An isoleucine set among the acidic side chains of a helix was the most distinctive residue of this site on a bacterial 2Fe-2S ferredoxin-type domain-containing protein. A neighbouring cysteine-bearing loop completed the surface offered to a 94-residue helical minibinder. All structures were modelled, and each effect on binding was a prediction drawn from them, not a measurement.

Target sequence: MSSINVETHKTHSTSINHSSISEELANFVSKSAWSITIQESFFLFLEKNTDIRSKLNNLFKNRDLFTQCIPIITYQEKKDIFTVLFTNKLVSPPEPGEPGSILSYFRSYGYTDSTLYSDCYGQLSCSSCAIEVMNGTLENPTPRDEEYDMLSIDDNRPPTQYTRLSCQTVVGDSPLILTIRK

Starting binder: MKELKKRRIEVMIKSKLPKKQRRNLRKAYVKGVKAYKAAKNGSEELKKLLPKLMELFAKLIELAKKGTPESRKEFEKYYKEFLKLAEEFNKKAQ

In silico complex, binder last:
């Protein structure tokens, strides 16, 4: 299930060997709404970051670890941050935002405003914490009217079909693939 | 409109608003932003209504900030006025 359209600076080949990436991780990324270019850039990032790659491979191979670990793995390209978020519903953070929200997980694990910003601290009073959910399950896959309304008045970034307020979007039973536009 | 957004966010963060008041202030904000955008390129009728609507919204923010039982009763009164004016705005924008 690997993409082969990524080209490296060291070769004339149009394919990259993804044998170091578990089939489960590769499948999860390939089914996401990330562009092919971003998917291949993420795999190249994993090739350069052996410890991160090993952690992700282990988490995707061993489903029992989903309930024991909530790592947030980020990769930045240009302004945007591409994220794989693992969740543990047994340790669901109560705030900021809705309990168990994407924003609450970022804050509970010490991620700063530079990674995911929220001007209103999750009070559903702005759209600065907006993110795109590119794959994975959510407890509330359909935004409430209030969330939709707040997204609809954002002047800086028009919402797409993937856009959610991270403070209002409650993680489900799977890892999430996210894009954080900056 | 940016100043009103900032004032509203500060109230939402710092004040323990009743659930209904919090929801209503959020609704007023969304209606106010939409009205502001519509009036910028809209008819003279819309431009005349906009300052009154913004004044009512600013009053809602101030009443929410006070947080007394008296100010919460007054909030509901001004919220009803805001809704009436917002509805008039919507009709004229059609």
């Amino acid at each position: 299930m690997s993409s082969i359209n990524v080209e490296t600076h060291k070769t004339h080949s149009t394919s990259i060997n993804h044998s170091s990436i578990s089939e489960e991780l590769a499948n999860f990324v390939s089914k996401s709404a990330w562009s092919i270019t971003i998917q291949e850039s993420f795999f190249l990032f994993l090739e350069k970051n052996t410890d991160i790659r090993s952690k992700l491979n282990n988490l995707f191979k061993n489903r029992d670890l989903f309930t024991q670990c909530i790592p947030i793995i980020t990769y930045q390209e240009k302004k945007d941050i591409f994220t794989v978020l693992f969740t543990n519903k047994l340790v669901s953070p109560p705030e900021p935002g809705e309990p168990g929200s994407i924003l609450s997980y970022f804050r509970s694990y010490g991620y700063t405003d530079s990674t995911l910003y929220s001007d209103c601290y999750g009070q559903l009073s702005c759209s600065s914490c907006a993110i795109e959910v590119m794959n994975g399950t959510l407890e509330n896959p359909t935004p409430r009217d209030e969330e939709y309304d707040m997204l609809s008045i954002d002047d800086n970034r028009p919402p797409t079909q993937y856009t959610r307020l991270s403070c209002q979007t409650v993680v489900g039973d799977s890892p999430l693939i996210l894009t954080i536009r900056k | 409109m940016k100043e009103l957004k900032k004032r509203r966010i500060e109230v939402m963060i710092k004040s323990k608003l009743p659930k209904k008041q919090r929801r209503n202030l959020r609704k007023a904000y969304v209606k106010g932003v939409k009205a502001y955008k519509a009036a910028k390129n809209g008819s003279e009728e819309l431009k005349k209504l906009l300052p009154k609507l913004m004044e009512l919204f600013a009053k809602l923010i101030e009443l929410a900030k006070k947080g007394t039982p008296e100010s919460r009763k007054e909030f509901e009164k001004y919220y009803k006025e805001f809704l009436k004016l917002a509805e008039e705005f919507n009709k004229k924008a059609q």

In the starting model, binder helix 1 lay against the target loop around C120 and S125. Binder helix 2 reached from that loop along the target helix bearing E146, M150 and I153, and on to D155. This binder was the first working design.

The double substitution V33L and K34R sharply decreased predicted affinity. Both original helix 2 residues had rested against target I153, and the variant could not be placed reliably on the target. The larger side chains may have crowded the isoleucine, although neither was tested alone.

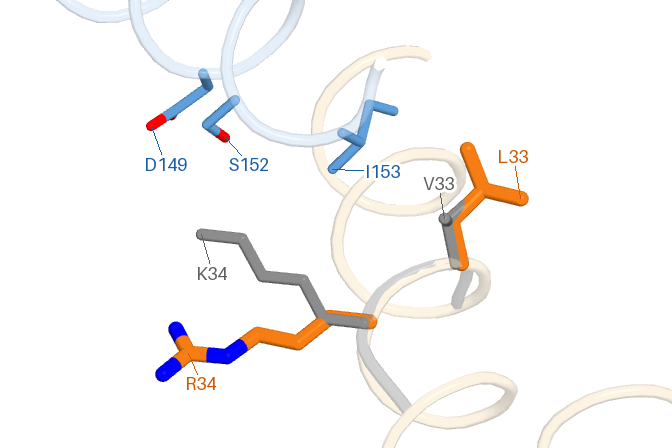
K34R and V33L are laid onto the earlier pose, with old side chains in gray, new ones in orange and target D149, S152 and I153 in blue. Each close-up shows one of several predicted models, with close polar atoms joined by dashes; some don't hold up in repeat predictions, and the text doesn't count them.

With R8Q, R22K, R26Y and V33I, predicted affinity decreased. The three binder arginines had hydrogen-bonded to the target loop: R8 to S125, R22 to Q123, and R26 to the backbone of Q123 and L124. No dependable binding mode emerged, so the cost of replacing them could not be separated from that of enlarging V33.

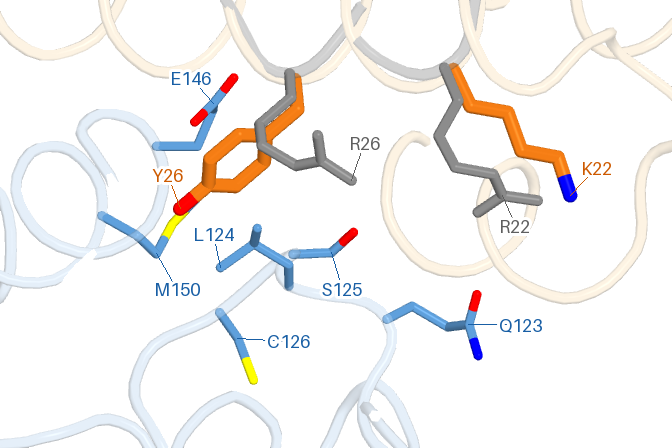
R26Y and R22K are overlaid on the earlier pose near target Q123, L124, E146 and M150.

Combining I13M, R23F, R26N and K37Y caused a large decrease in predicted affinity and left the binder's position uncertain. Binder R23 and K37 had formed salt bridges with target E146 and D155, which neutral aromatic rings could not reproduce. Asparagine probably also lacked the reach of R26, while I13M altered a contact with target C120 and Y121.

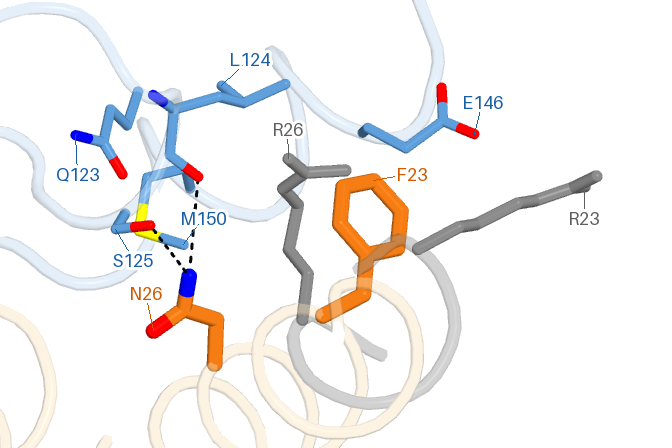
R26N and R23F are shown with target Q123, L124, E146 and M150.

A design carrying K5L, R8L, V30A and V33L showed a steep decrease in predicted affinity, with no reliable pose. Binder K5 had made no lasting contact, whereas R8 had bonded to target S125, and both valines had touched I153. Shrinking one valine while enlarging the other may have spoiled their fit around it.

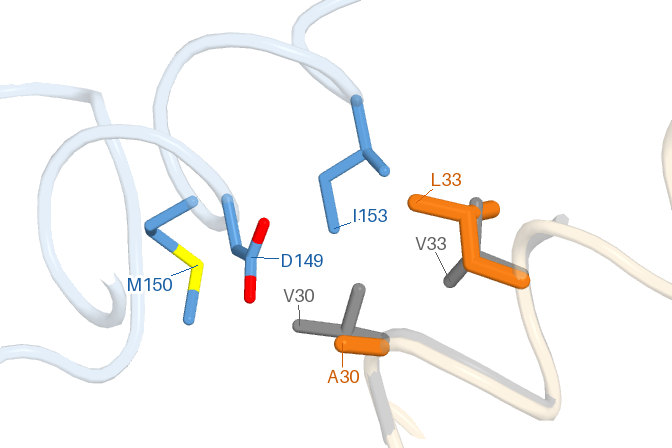
V30A and V33L are superimposed on the earlier pose beside target D149, M150 and I153.

After V33G and K37E, predicted affinity decreased greatly. Glycine removed the side chain that met target I153 and may have loosened helix 2. Binder K37 had bonded to the I153 backbone and paired with target D155, so glutamate plausibly turned attraction into repulsion, though the model was too uncertain to show this.

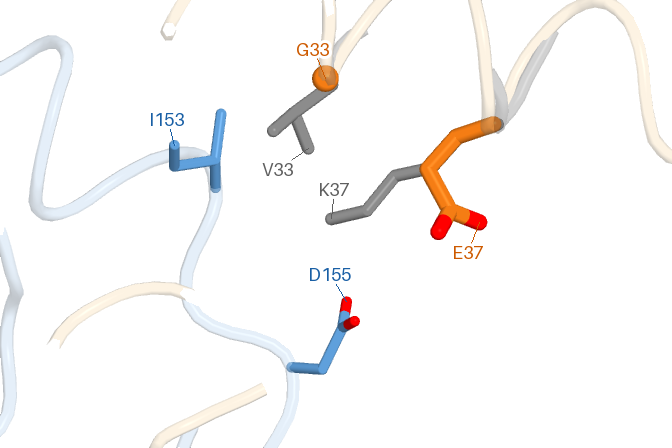
K37E and V33G are placed on the earlier pose next to target I153 and D155.

Pairing I9Y with K37E also decreased predicted affinity by a wide margin. Binder I9 had nestled against target C120 and S125, where a tyrosine ring might fit poorly. The new contacts were unresolved, however, and the repeated charge reversal could have accounted for the loss.

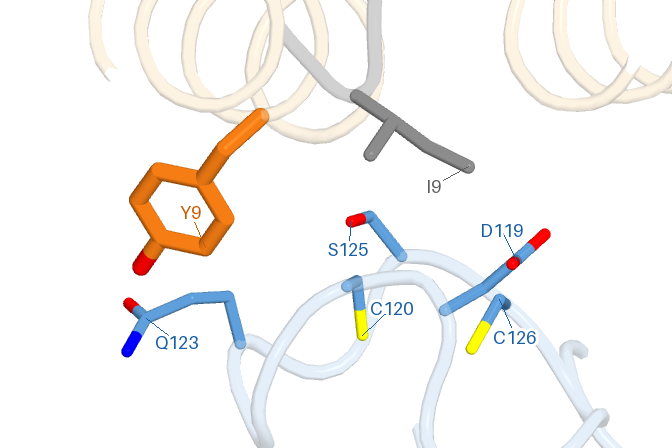
I9Y is shown with target D119, C120, S125 and C126.

R23K and R26E together produced a large decrease in predicted affinity, and the binder found no settled position. Lysine retained the charge that had paired with target E146. Glutamate at binder position 26 seemed the likelier cause, since it could not donate hydrogen bonds to the target backbone and would bring negative charge near E146.

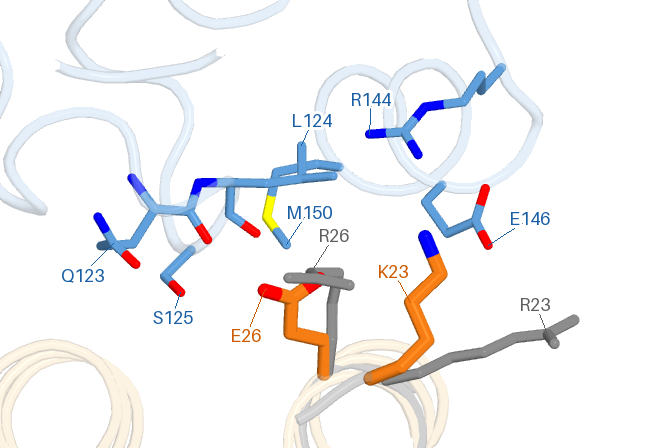
R26E and R23K are laid onto the earlier pose near target Q123, L124, R144, E146 and M150.

For K5L with Y29I, predicted affinity decreased steeply. Binder Y29 had covered target M150 and I153, while K5 had no steady partner. Isoleucine probably could not replace the ring's broad surface, although no trustworthy complex was obtained to support this.

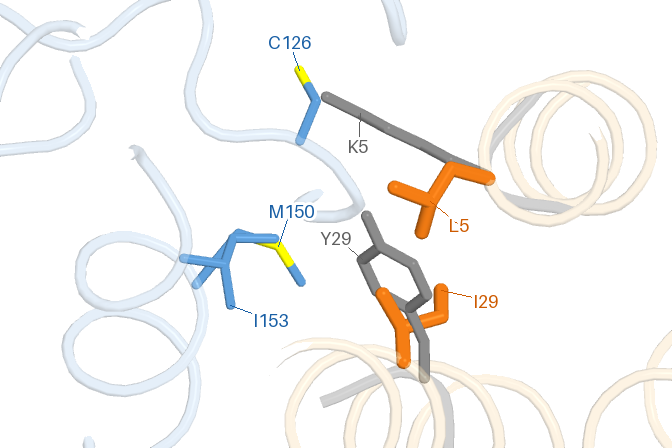
Y29I and K5L appear with target C126, M150 and I153.

The substitutions M12V and K66Q increased predicted affinity, and both entered the working design. Binder M12 had touched target S125, whereas the compact valine lay against Q123 as well, suggesting a closer fit to the loop. Position 66, on binder helix 3, had no steady contact before or after, but its contribution was not isolated. The gain came despite loss of the salt bridge between binder R23 and target E146.

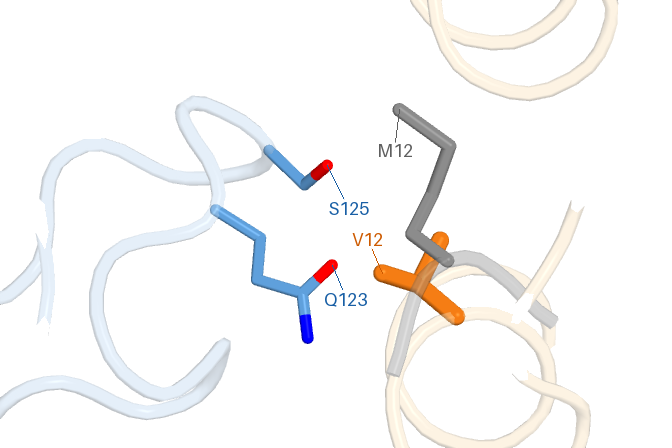
M12V is shown beside target Q123 and S125.

Adding I9T, I13W, R22K and R23K to the new working design strongly decreased predicted affinity. Binder I9 had contacted target D119 and C120, I13 had touched C120, and R22 had bonded to Q123. The variant's placement was unclear, but polar threonine and bulky tryptophan were plausibly more disruptive than the charge-preserving lysines.

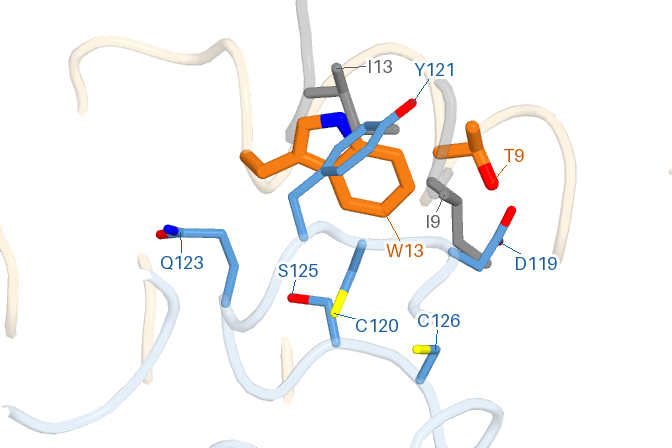
I13W and I9T appear with target D119, C120, Y121 and C126.

With V12F, I13V, R22K and R26Q, the decrease in predicted affinity was large, and no convincing pose remained. Phenylalanine may have been too big for the place V12 occupied against target Q123 and S125. Glutamine also shortened and neutralized the side chain that had stretched across target L124, E146 and M150.

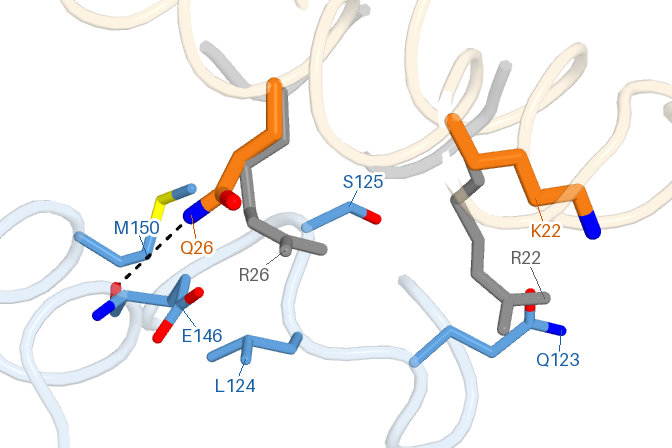
R26Q and R22K are shown near target Q123, L124, E146 and M150.

R22Y and K34L decreased predicted affinity sharply. Binder R22 had hydrogen-bonded to target Q123, and K34 had leaned on I153. Branched leucine may have suited this acidic helix less than a flexible, positive lysine, or tyrosine may have crowded the loop. The model was too uncertain to distinguish these explanations.

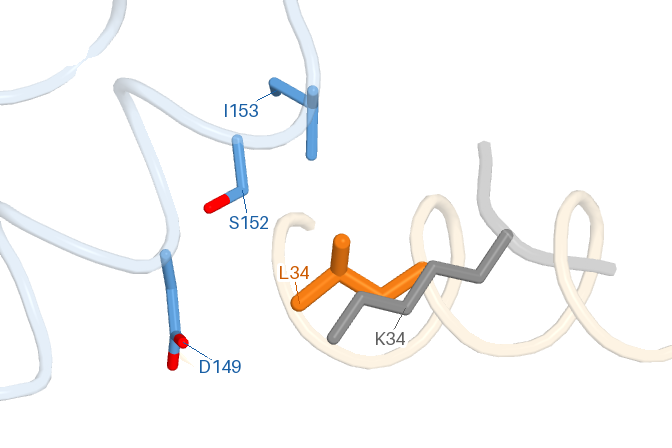
K34L is shown beside target D149, S152 and I153.

When K2E, R8H, I13V and S15G were introduced into helix 1, predicted affinity increased, and all four were carried forward. V13 touched target C120 and Y121, where I13 in the working design had met only C120. H8 stayed against target S125 without arginine's hydrogen bonds, binder R26 lost contact with target E146, and positions 2 and 15 had no steady partners. A better fit at position 13 was possible, but the contacts did not fully explain the gain.

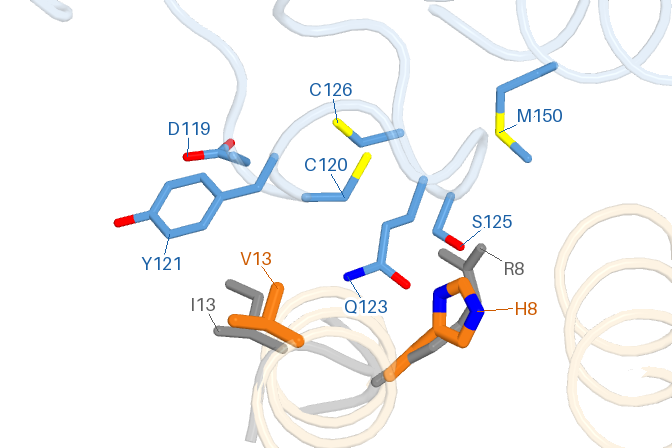
I13V and R8H appear with target C120, Y121, Q123 and S125.

R22L and K84A gave a further increase in predicted affinity and joined the working design. Leucine gave up the hydrogen bond to target Q123 and only grazed the loop, while position 84 on binder helix 4 remained without steady contact. Elsewhere, binder V12 gained a backbone hydrogen bond to Q123, and V30 reached target M150. Removing the arginine may have let the binder settle closer, although the substitutions were not tested separately.

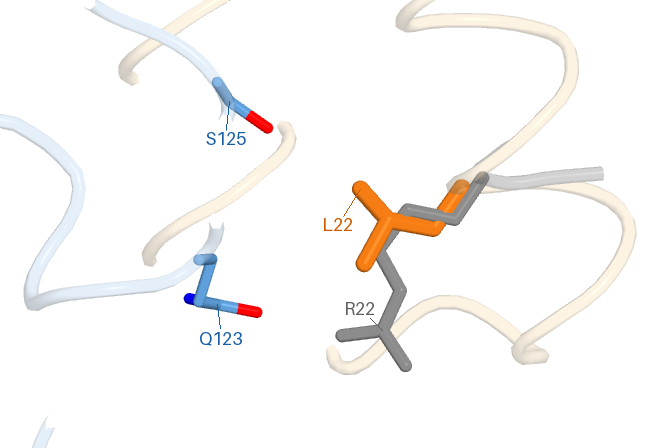
R22L is shown near target Q123 and S125.

H8F with R23E left predicted affinity essentially unchanged, so the working design was kept. Phenylalanine made fuller contact with target S125 than histidine had, but binder E23 brought a like charge close to target E146, and binder I9 lost touch with target C126. These effects may have cancelled, or each may have been small.

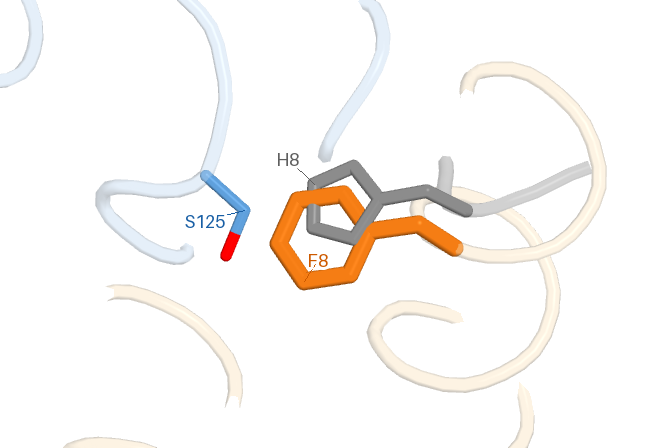
H8F is shown beside target S125.

The combination of I9L, R26Y, K27R and K37E greatly decreased predicted affinity, leaving no well-defined complex. Binder I9 had contacted target D119, C120 and C126, while K27 had no regular partner. The loss probably involved R26 and K37, which had bonded to the target backbone in the loop and at I153, respectively; every design replacing either had fared worse.

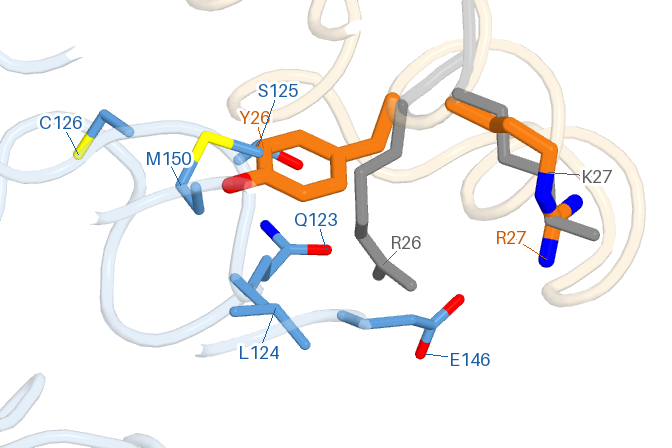
R26Y and K27R are overlaid on the earlier pose near target Q123, L124, E146 and M150.

The best design overall carried K2E, R8H, M12V, I13V, S15G, R22L, K66Q and K84A. Its interface was modelled with confidence, and its predicted affinity had increased greatly over that of the starting binder.

Final binder: MEELKKRHIEVVVKGKLPKKQLRNLRKAYVKGVKAYKAAKNGSEELKKLLPKLMELFAKLIELAKQGTPESRKEFEKYYKEFLALAEEFNKKAQ

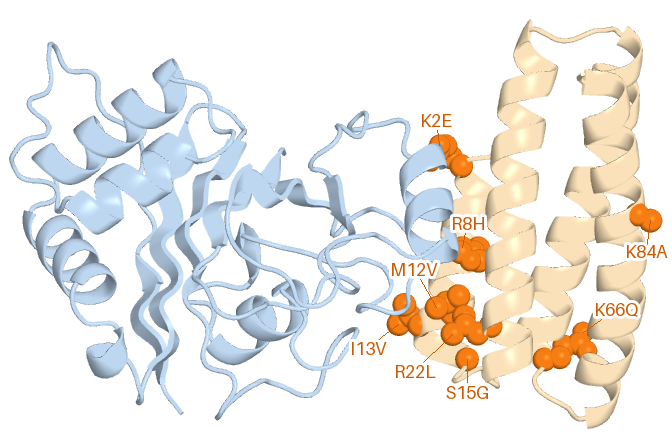
The whole final complex shows the target in pale blue and the binder in pale orange, with side chains that differ from the start as orange spheres.

The predictions favored compact aliphatic side chains against the target loop: binder I9 on D119, C120 and C126, V12 on Q123 and S125, and V13 on C120 and Y121. On binder helix 2, they favored aromatic Y29 and small V30 over target M150 and I153, with V33 and the long K34 side chain completing the fit around the isoleucine. Positive hydrogen-bond donors flanked this patch, with binder R26 engaging the target backbone at Q123 and L124, and K37 engaging the I153 backbone and D155. The side-chain hydrogen bonds of binder R8 and R22 and the salt bridge of R23 appeared dispensable.

The predictions disfavored designs that replaced R26 or Y29, made position 37 acidic, resized the valines at 30 and 33, altered K34, or put aromatic bulk at 9, 12 or 13. Because every design combined substitutions, these preferences remained inferences about the individual positions.